# A nanobody interface with Csm2

The target was the CRISPR system Cms protein Csm2 from Megasphaera.

Target sequence: MKDIAREAESVILQLKAENRGKWRLQTNQLRKFLTAVNSLTNHVNVYKAKHPQATELPEELVGEVQFLKVKAAYQAGRFPDVRKFMDACKMEKSITEIGTSIEKYEEFSRYMEALVAYHKYHEGDN

Starting nanobody, numbered sequentially along the chain: QVQLQESGGGLVQPGGSLRLSCAASGSDFIILASGWYRQVPGKERELVATITRYGLTNFADSARGRFTISRGNAKNTVYLQMNNLKPEDTAVYYCWSYFRSGGLSDTWGQGTQVTVSS

Backbone model:
């Protein structure tokens, strides 16, 4: 967890340094993506409750996980600032590396939470 | 509150090297991220390189492979090592830092001229 938090803050600091003053990540666009992640997290938790010994996601949830790449690409294609964010945090690679693993999905979810928290912290009032 | 002072600019021949330094001074501050930008007259400042407090770096395509960025041991000095310099690298180079000193702020140095010419 310590490395995930450092990585997330470092991404936010990199974006600050690269885009200071002239660029703003729109919070509502990031929030829509995070809503999709939260919904998927709920689905994973329901699956784990029904299959407590499972280490891998069922095919339908794997499809939902990988579809997050489509959602990310769509926003990145429309908004250069979102593209910079998705590139800086290695979003496509992070989602791809989840594969079928419940453990890696949970790491991804924590990474997303950390990104949001540090974005808010460094979005700051000036 | 935090002041940045660049040094190390000058005139150099194509293929040469320069090392720029950016020293931060002030009281009770922590540098969170730093970067080097450059500006040719009539154009906007463009990114050259960034480094975070955790040591993660990024470079513009024009600098990748030729330049490196690092922090000094005390972490209040940032260096830009520029190798294999080309005439198109001629610009005023500015240090930028994002820091915490009570609140969150950023500031620029006054710039240092780099000229690459025969």
């Amino acid at each position: 967890m310590k490395d995930i938090a450092r990585e997330a803050e470092s991404v936010i600091l990199q974006l600050k340094a690269e885009n200071r003053g002239k660029w703003r990540l729109q919070t509502n666009q990031l929030r829509k993506f995070l809503t999709a992640v939260n919904s998927l997290t709920n689905h994973v938790n329901v699956y784990k409750a029904k299959h407590p010994q499972a280490t891998e996601l069922p095919e339908e949830l794997v499809g939902e996980v990988q579809f997050l790449k489509v959602k990310a690409a769509y926003q990145a294609g429309r908004f250069p600032d979102v593209r910079k964010f998705m590139d800086a945090c290695k979003m496509e690679k992070s989602i791809t590396e989840i594969g079928t693993s419940i453990e890696k999905y949970e790491e991804f979810s924590r990474y997303m939470e950390a990104l949001v928290a540090y974005h808010k912290y460094h979005e700051g009032d000036n | 509150q935090v002041q940045l002072q660049e040094s190390g600019g000058g005139l150099v021949q194509p293929g040469g090297s320069l090392r720029l330094s950016c020293a931060a001074s002030g009281s009770d501050f922590i540098i969170l991220a730093s970067g080097w930008y450059r500006q040719v007259p009539g154009k906007e400042r463009e990114l050259v390189a960034t480094i975070t407090r955790y040591g993660l770096t990024n470079f513009a395509d024009s600098a990748r492979g030729r330049f490196t960025i690092s922090r000094g041991n005390a972490k209040n000095t940032v260096y830009l090592q520029m190798n294999n310099l080309k005439p198109e690298d001629t610009a005023v180079y500015y240090c930028w830092s994002y820091f915490r000193s009570g609140g969150l702020s950023d500031t620029w140095g006054q710039g240092t001229q780099v000229t690459v010419s025969s």

All structures and effects on binding described here were computed, and none was tested by experiment.

## The loops facing the target's first helix

The first mutant carried L32G in the binder's CDR1, and the modelled interface deteriorated. Leucine had rested against the target's L13, whereas glycine, with no side chain, hardly reached it. The edit probably cost a useful hydrophobic contact, so the starting design remained the template, the best design so far and the basis for the next edit.

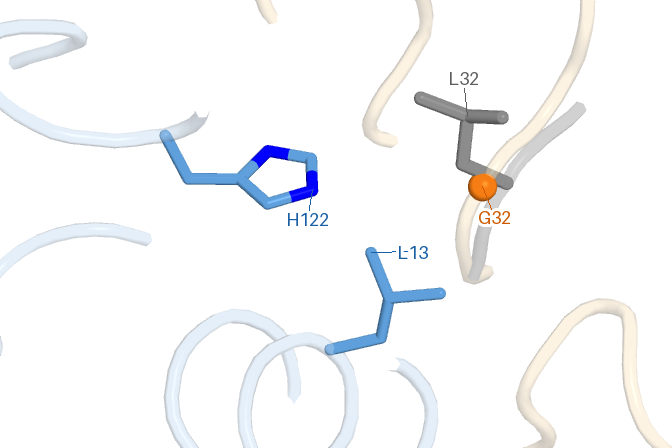
L32G near the target's L13 and H122, with the old side chain in gray, the new one in orange and target residues in blue. Throughout, dashed lines are the polar contacts of just the one model drawn; the text follows the consensus of the predictions, so the two can differ.

With Y54L in CDR2, the modelled interface also deteriorated. Tyrosine had lain against the target's R6, E9 and S10 and hydrogen-bonded to E9. Leucine kept the packing and made a backbone hydrogen bond to R6, but had no hydroxyl to offer E9. Nearby, the binder's R53 gained a salt bridge to E9, while it and L32 lost their packing on the target's L13. The new contacts apparently did not repay the losses.

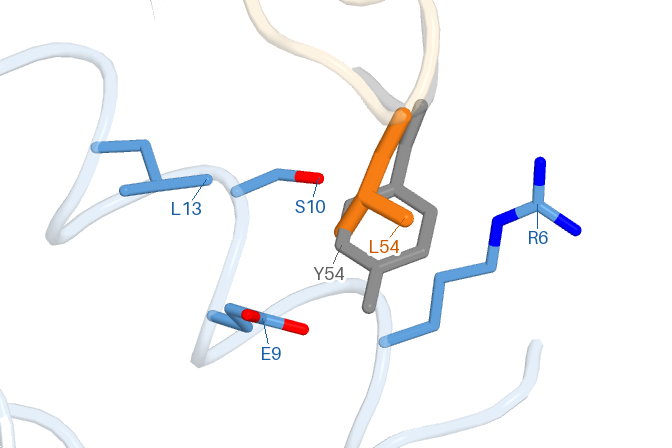
Y54L with the target's R6, E9, S10 and L13.

The CDR3 edit Y98L made the modelled interface deteriorate. Tyrosine had touched the target's L13, K16 and H122 and hydrogen-bonded to H122, linking the first helix to the region near the C-terminus. Leucine kept only K16. It was probably too short for that span, besides being unable to form a side-chain hydrogen bond.

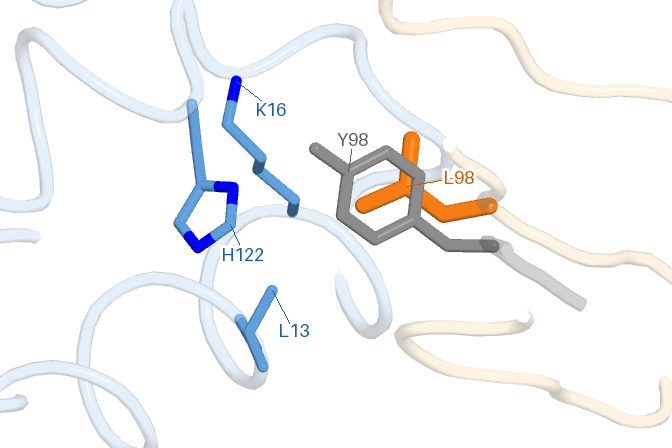
Y98L with the target's L13, K16 and H122.

R53I, in CDR2, improved the modelled interface and became part of the template. Arginine had leaned on the target's L13, and isoleucine only grazed it, so the contacts did not explain the gain. Removing a long, flexible, charged side chain beside a hydrophobic patch may have helped.

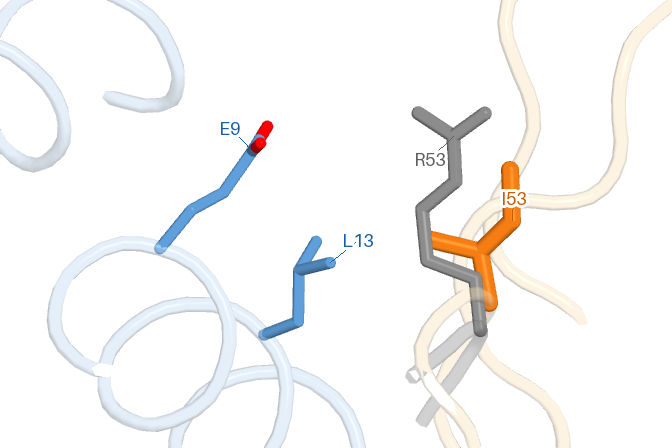
R53I with the target's E9 and L13.

When the CDR1 edit L32A was made on this new template, the modelled interface deteriorated. Alanine still met the target's L13, as leucine had, but a methyl group buries much less surface. Together with the glycine mutant, this suggested that the size of the side chain mattered, even where a contact survived.

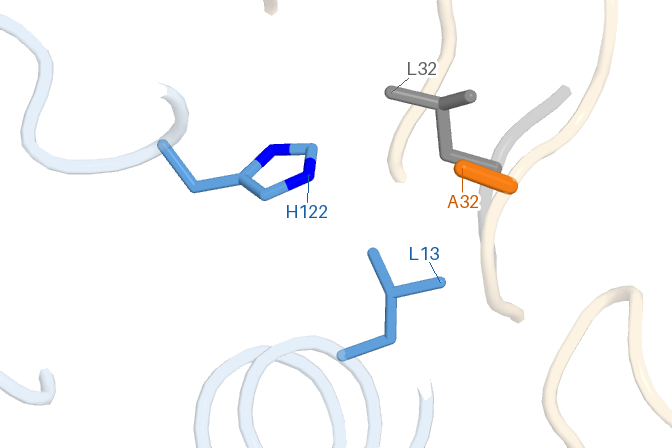
L32A with the target's L13 and H122.

## CDR2 and its surroundings

The modelled interface improved with T52I, which was carried forward. In the template, threonine had contacted the target's L13 and Q14; isoleucine sat against S10 and L13. Both side chains branch close to the backbone, but isoleucine is larger and wholly nonpolar, which plausibly made it a better partner for L13. The gain came even though the binder's Y54 lost its packing on S10 and L13, and L56 drew away from S10.

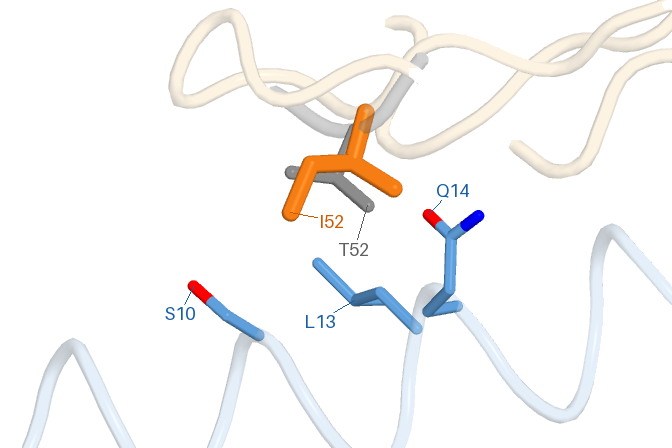
T52I with the target's S10, L13 and Q14.

Y54N caused the modelled interface to deteriorate sharply. Tyrosine had packed against the target's R6 and E9, with a hydrogen bond to E9 and another from its backbone to R6. Asparagine exchanged all of this for a hydrogen bond to S10. A small polar group seemed a poor substitute for a ring that could cover the hydrocarbon portions of long, charged side chains.

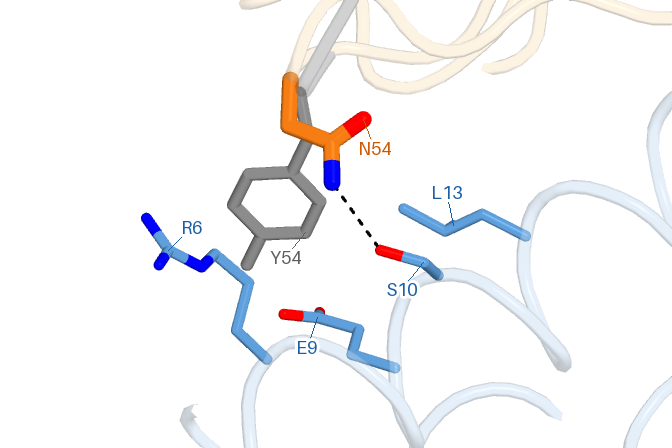
Y54N with the target's R6, E9, S10 and L13.

After S34T in CDR1, the modelled interface was essentially unchanged, and the template was retained. Serine and threonine both lay at the limit of contact with the target's A17, so the added methyl group had little to act on.

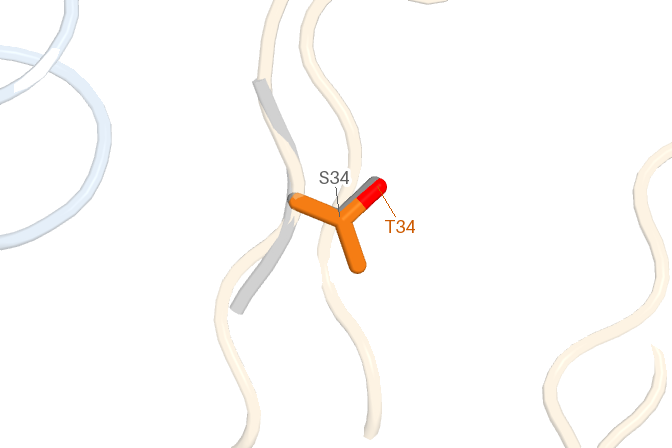
S34T, with no target residue close enough to be drawn.

## CDR3 and the target's R20

D106G, in CDR3, likewise left the modelled interface about level and was not adopted. Aspartate had only brushed the target's R20, and glycine made no lasting contact, although the binder's L32 settled against the target's L13. Opposite charges can look like a natural pair, but this aspartate had formed no salt bridge and appeared dispensable.

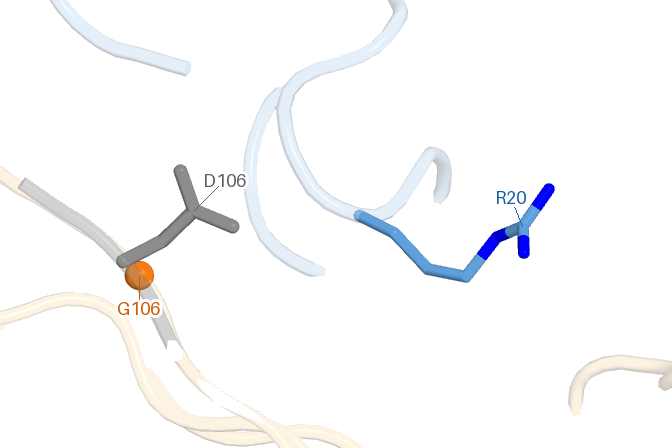
D106G with the target's R20.

With W96L, also in CDR3, the modelled interface deteriorated severely. Tryptophan had spread across the target's K16, A17, R20 and G21, where the helix gives way to a loop. The mutant could not be placed reliably on the target, so its contacts were unknown. The broad, flat indole probably anchored the binder in a way that the smaller leucine could not.

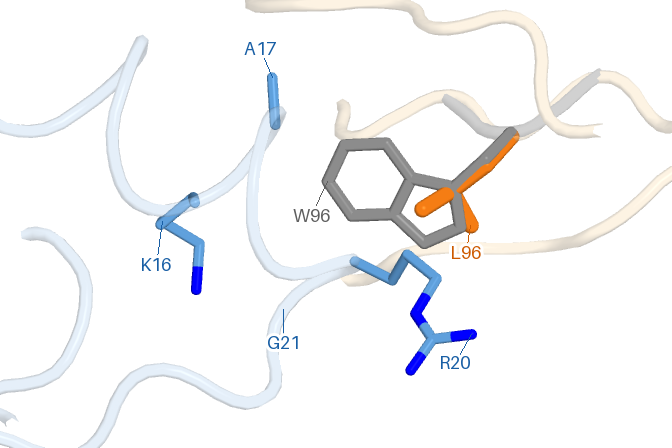
W96L laid onto the earlier design's pose, with the target's K16, A17, R20 and G21.

## The CDR2 edge of the interface

The CDR2 edit L56M made no appreciable difference to the modelled interface, and the template stood. Leucine had been in marginal contact with the target's S10 and Q14, while the more flexible methionine packed against S10. Touching a small polar residue at the rim evidently added little.

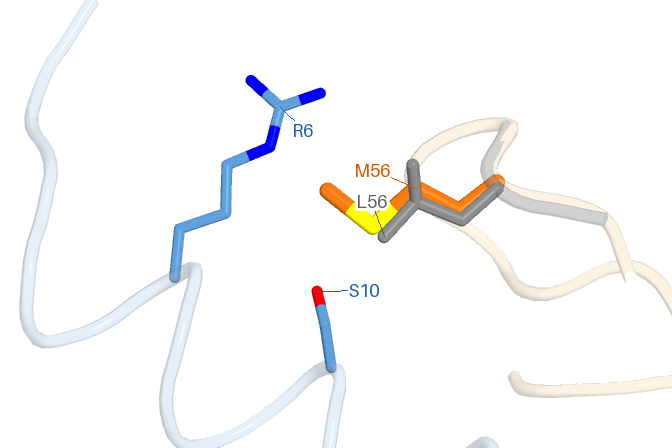
L56M with the target's R6 and S10.

Y54P led the modelled interface to deteriorate. Proline scarcely reached the target's R6, and tyrosine's packing and hydrogen bonds with R6 and E9 were gone. The binder's I53 gained contact with the target's L13, but T50 lost contact with E18. Leucine, asparagine and proline had all given up the aromatic ring and the bond to E9, suggesting that tyrosine's combination of surface and hydrogen bonding suited this site.

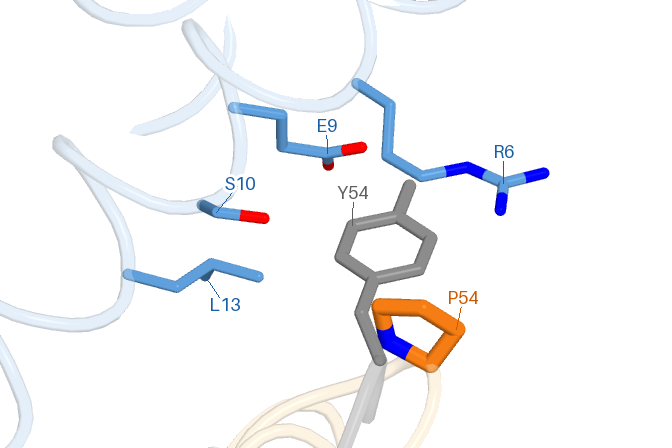
Y54P with the target's R6, E9, S10 and L13.

## CDR3 and the target's C-terminal region

The modelled interface held steady with L104E in CDR3, so the edit was not kept. Leucine had rested on the target's Y121. Glutamate instead packed against H122 and E123, hydrogen-bonding to H122 and, through the backbone, to E123. Meanwhile the binder's Y98 lost its packing and original hydrogen bond with H122, bonding to that residue's backbone instead, and R100 met the target's Y121. The new interactions seemed to replace old ones without a net gain.

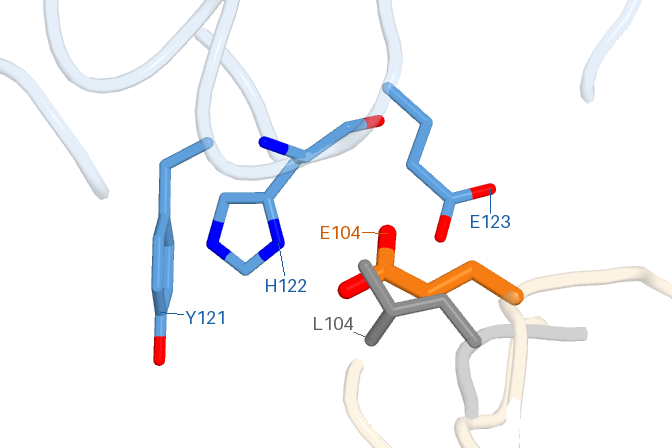
L104E with the target's Y121, H122 and E123.

The next mutant combined S34T, L104F and D106G, and the modelled interface improved; all three entered the template. Where leucine had packed only on the target's Y121, phenylalanine reached Y121, H122 and D125. The binder's T34 remained at the fringe of the target's A17, and G106 gave up the faint contact with R20. The binder's L32 and A33 also closed against the target's L13.

An aromatic ring is a plausible partner for tyrosine and histidine, and the other two edits had each been neutral alone. However, L104F was never tried by itself, so the gain could be assigned only to the combination.

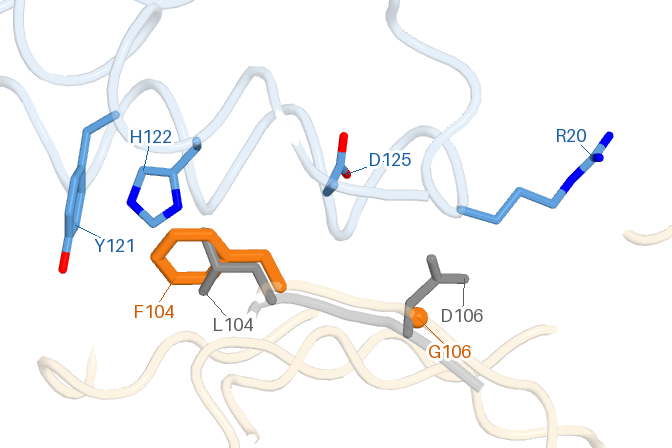
L104F and D106G with the target's R20, Y121, H122 and D125.

On this template, Y98D in CDR3 made the modelled interface deteriorate greatly. Tyrosine had contacted the target's L13, K16, H122 and D125 and hydrogen-bonded to H122. Aspartate kept only K16, with which it formed a salt bridge. The binder's F104 also lost the target's Y121, although W96 gained a hydrogen bond to the backbone of R20. As with leucine, a shorter side chain failed to span the site, and a charge pair apparently could not compensate.

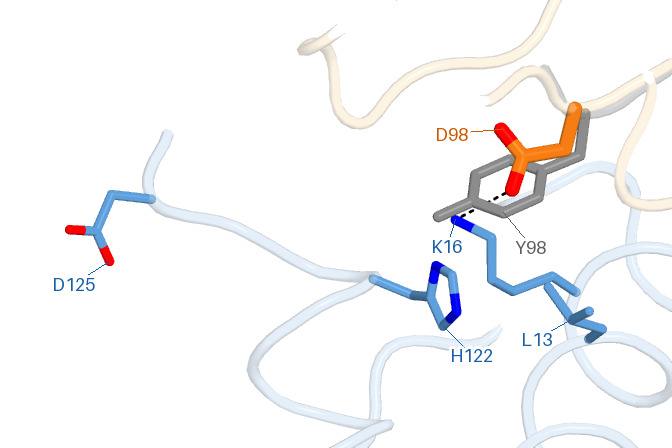
Y98D with the target's L13, K16, H122 and D125.

## Around the target's Q14, A17 and E18

I52L in CDR2 left the modelled interface much as it was, and the template kept isoleucine. Leucine preserved the contacts with the target's S10 and L13 and added Q14. The binder's N58 switched its hydrogen bond from the target's E18 to Q14, F104 gained a backbone hydrogen bond with N126, and A33 lost L13. Position 52 seemed to accept either shape of a hydrophobic side chain this size.

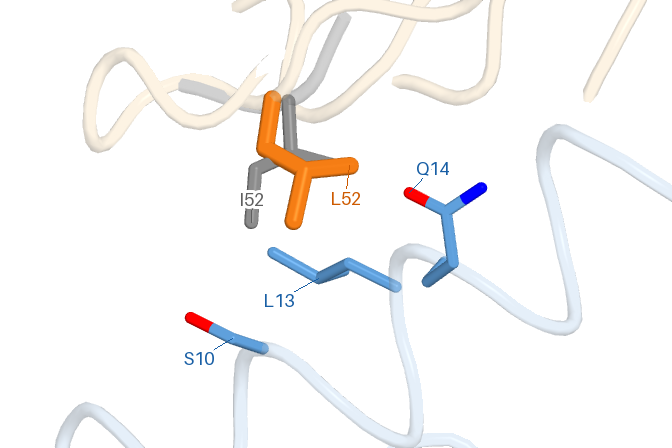
I52L with the target's S10, L13 and Q14.

When L56Y and N58D in CDR2 were combined with Y98W in CDR3, the modelled interface deteriorated drastically. In the template, L56 had skimmed the target's Q14, N58 had hydrogen-bonded to E18, and Y98 had bridged L13, K16, H122 and D125. No dependable binding arrangement emerged for the mutant. Aspartate might have repelled E18, or either larger ring might have crowded the interface, but no single edit could be blamed.

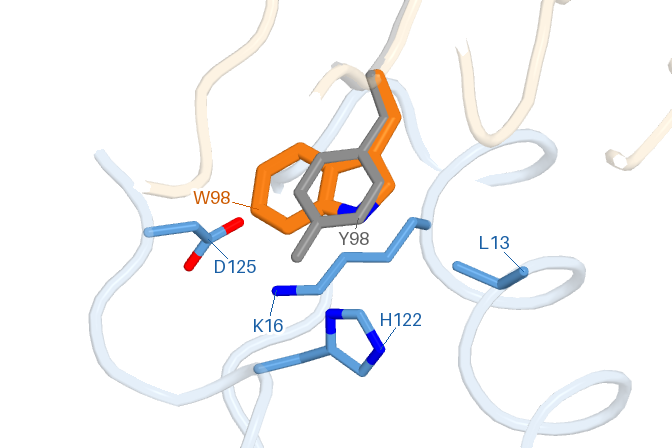
Y98W from the triple mutant laid onto the earlier design's pose, with the target's L13, K16, H122 and D125.

G35M, in CDR1, made the modelled interface deteriorate steeply. Glycine had been just within reach of the target's A17, and with methionine the binder's position became uncertain. A long side chain probably had no room here, either against the target or among the binder's own residues. A position with little contact could still matter by leaving space.

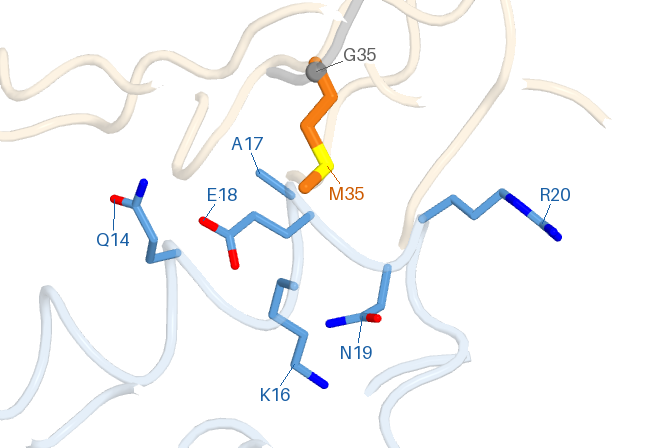
G35M laid onto the earlier design's pose, with the target's Q14 and K16 through R20.

## What the target favors

The best design carried S34T, T52I, R53I, L104F and D106G. Its modelled interface was confidently placed and greatly improved over the start.

Final nanobody: QVQLQESGGGLVQPGGSLRLSCAASGSDFIILATGWYRQVPGKERELVATIIIYGLTNFADSARGRFTISRGNAKNTVYLQMNNLKPEDTAVYYCWSYFRSGGFSGTWGQGTQVTVSS

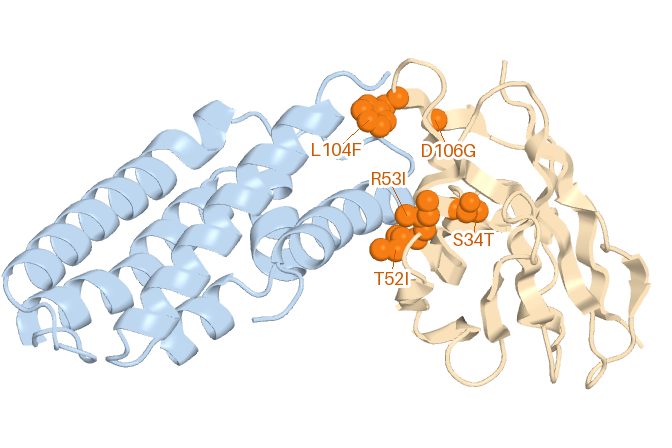
The final complex, with the target in pale blue, the binder in pale orange and side chains that differ from the start as orange spheres.

The predictions favored a binder that covered the target's first helix and reached across to its C-terminal region. Three aromatic binder residues appeared to carry much of the interface: Y54 against R6 and E9, W96 across K16, A17, R20 and G21, and Y98 between L13, K16, H122 and D125. Both tyrosines paired broad packing with a hydrogen bond.

Around the target's L13, the models favored hydrophobic side chains: leucine at binder position 32 and isoleucine or leucine at 52. Isoleucine was also preferred to arginine at 53, for less clear reasons. Phenylalanine at 104 fitted against the target's Y121 and H122, though it was supported only as part of a combination.

Other binder residues completed the site. Y37 hydrogen-bonded to the target's backbone at A17, E18 and R20, T50 to Q14 and N58 to E18, while the framework's L47 and W108 packed on E18 and R20, respectively. None was edited alone, so their individual importance remained unknown. Binder positions 34, 56 and 106 tolerated the single edits tried.

The predictions argued against shrinking the binder's L32 or its three aromatic anchors, placing a bulky side chain at G35, or trading broad packing for an isolated hydrogen bond or salt bridge.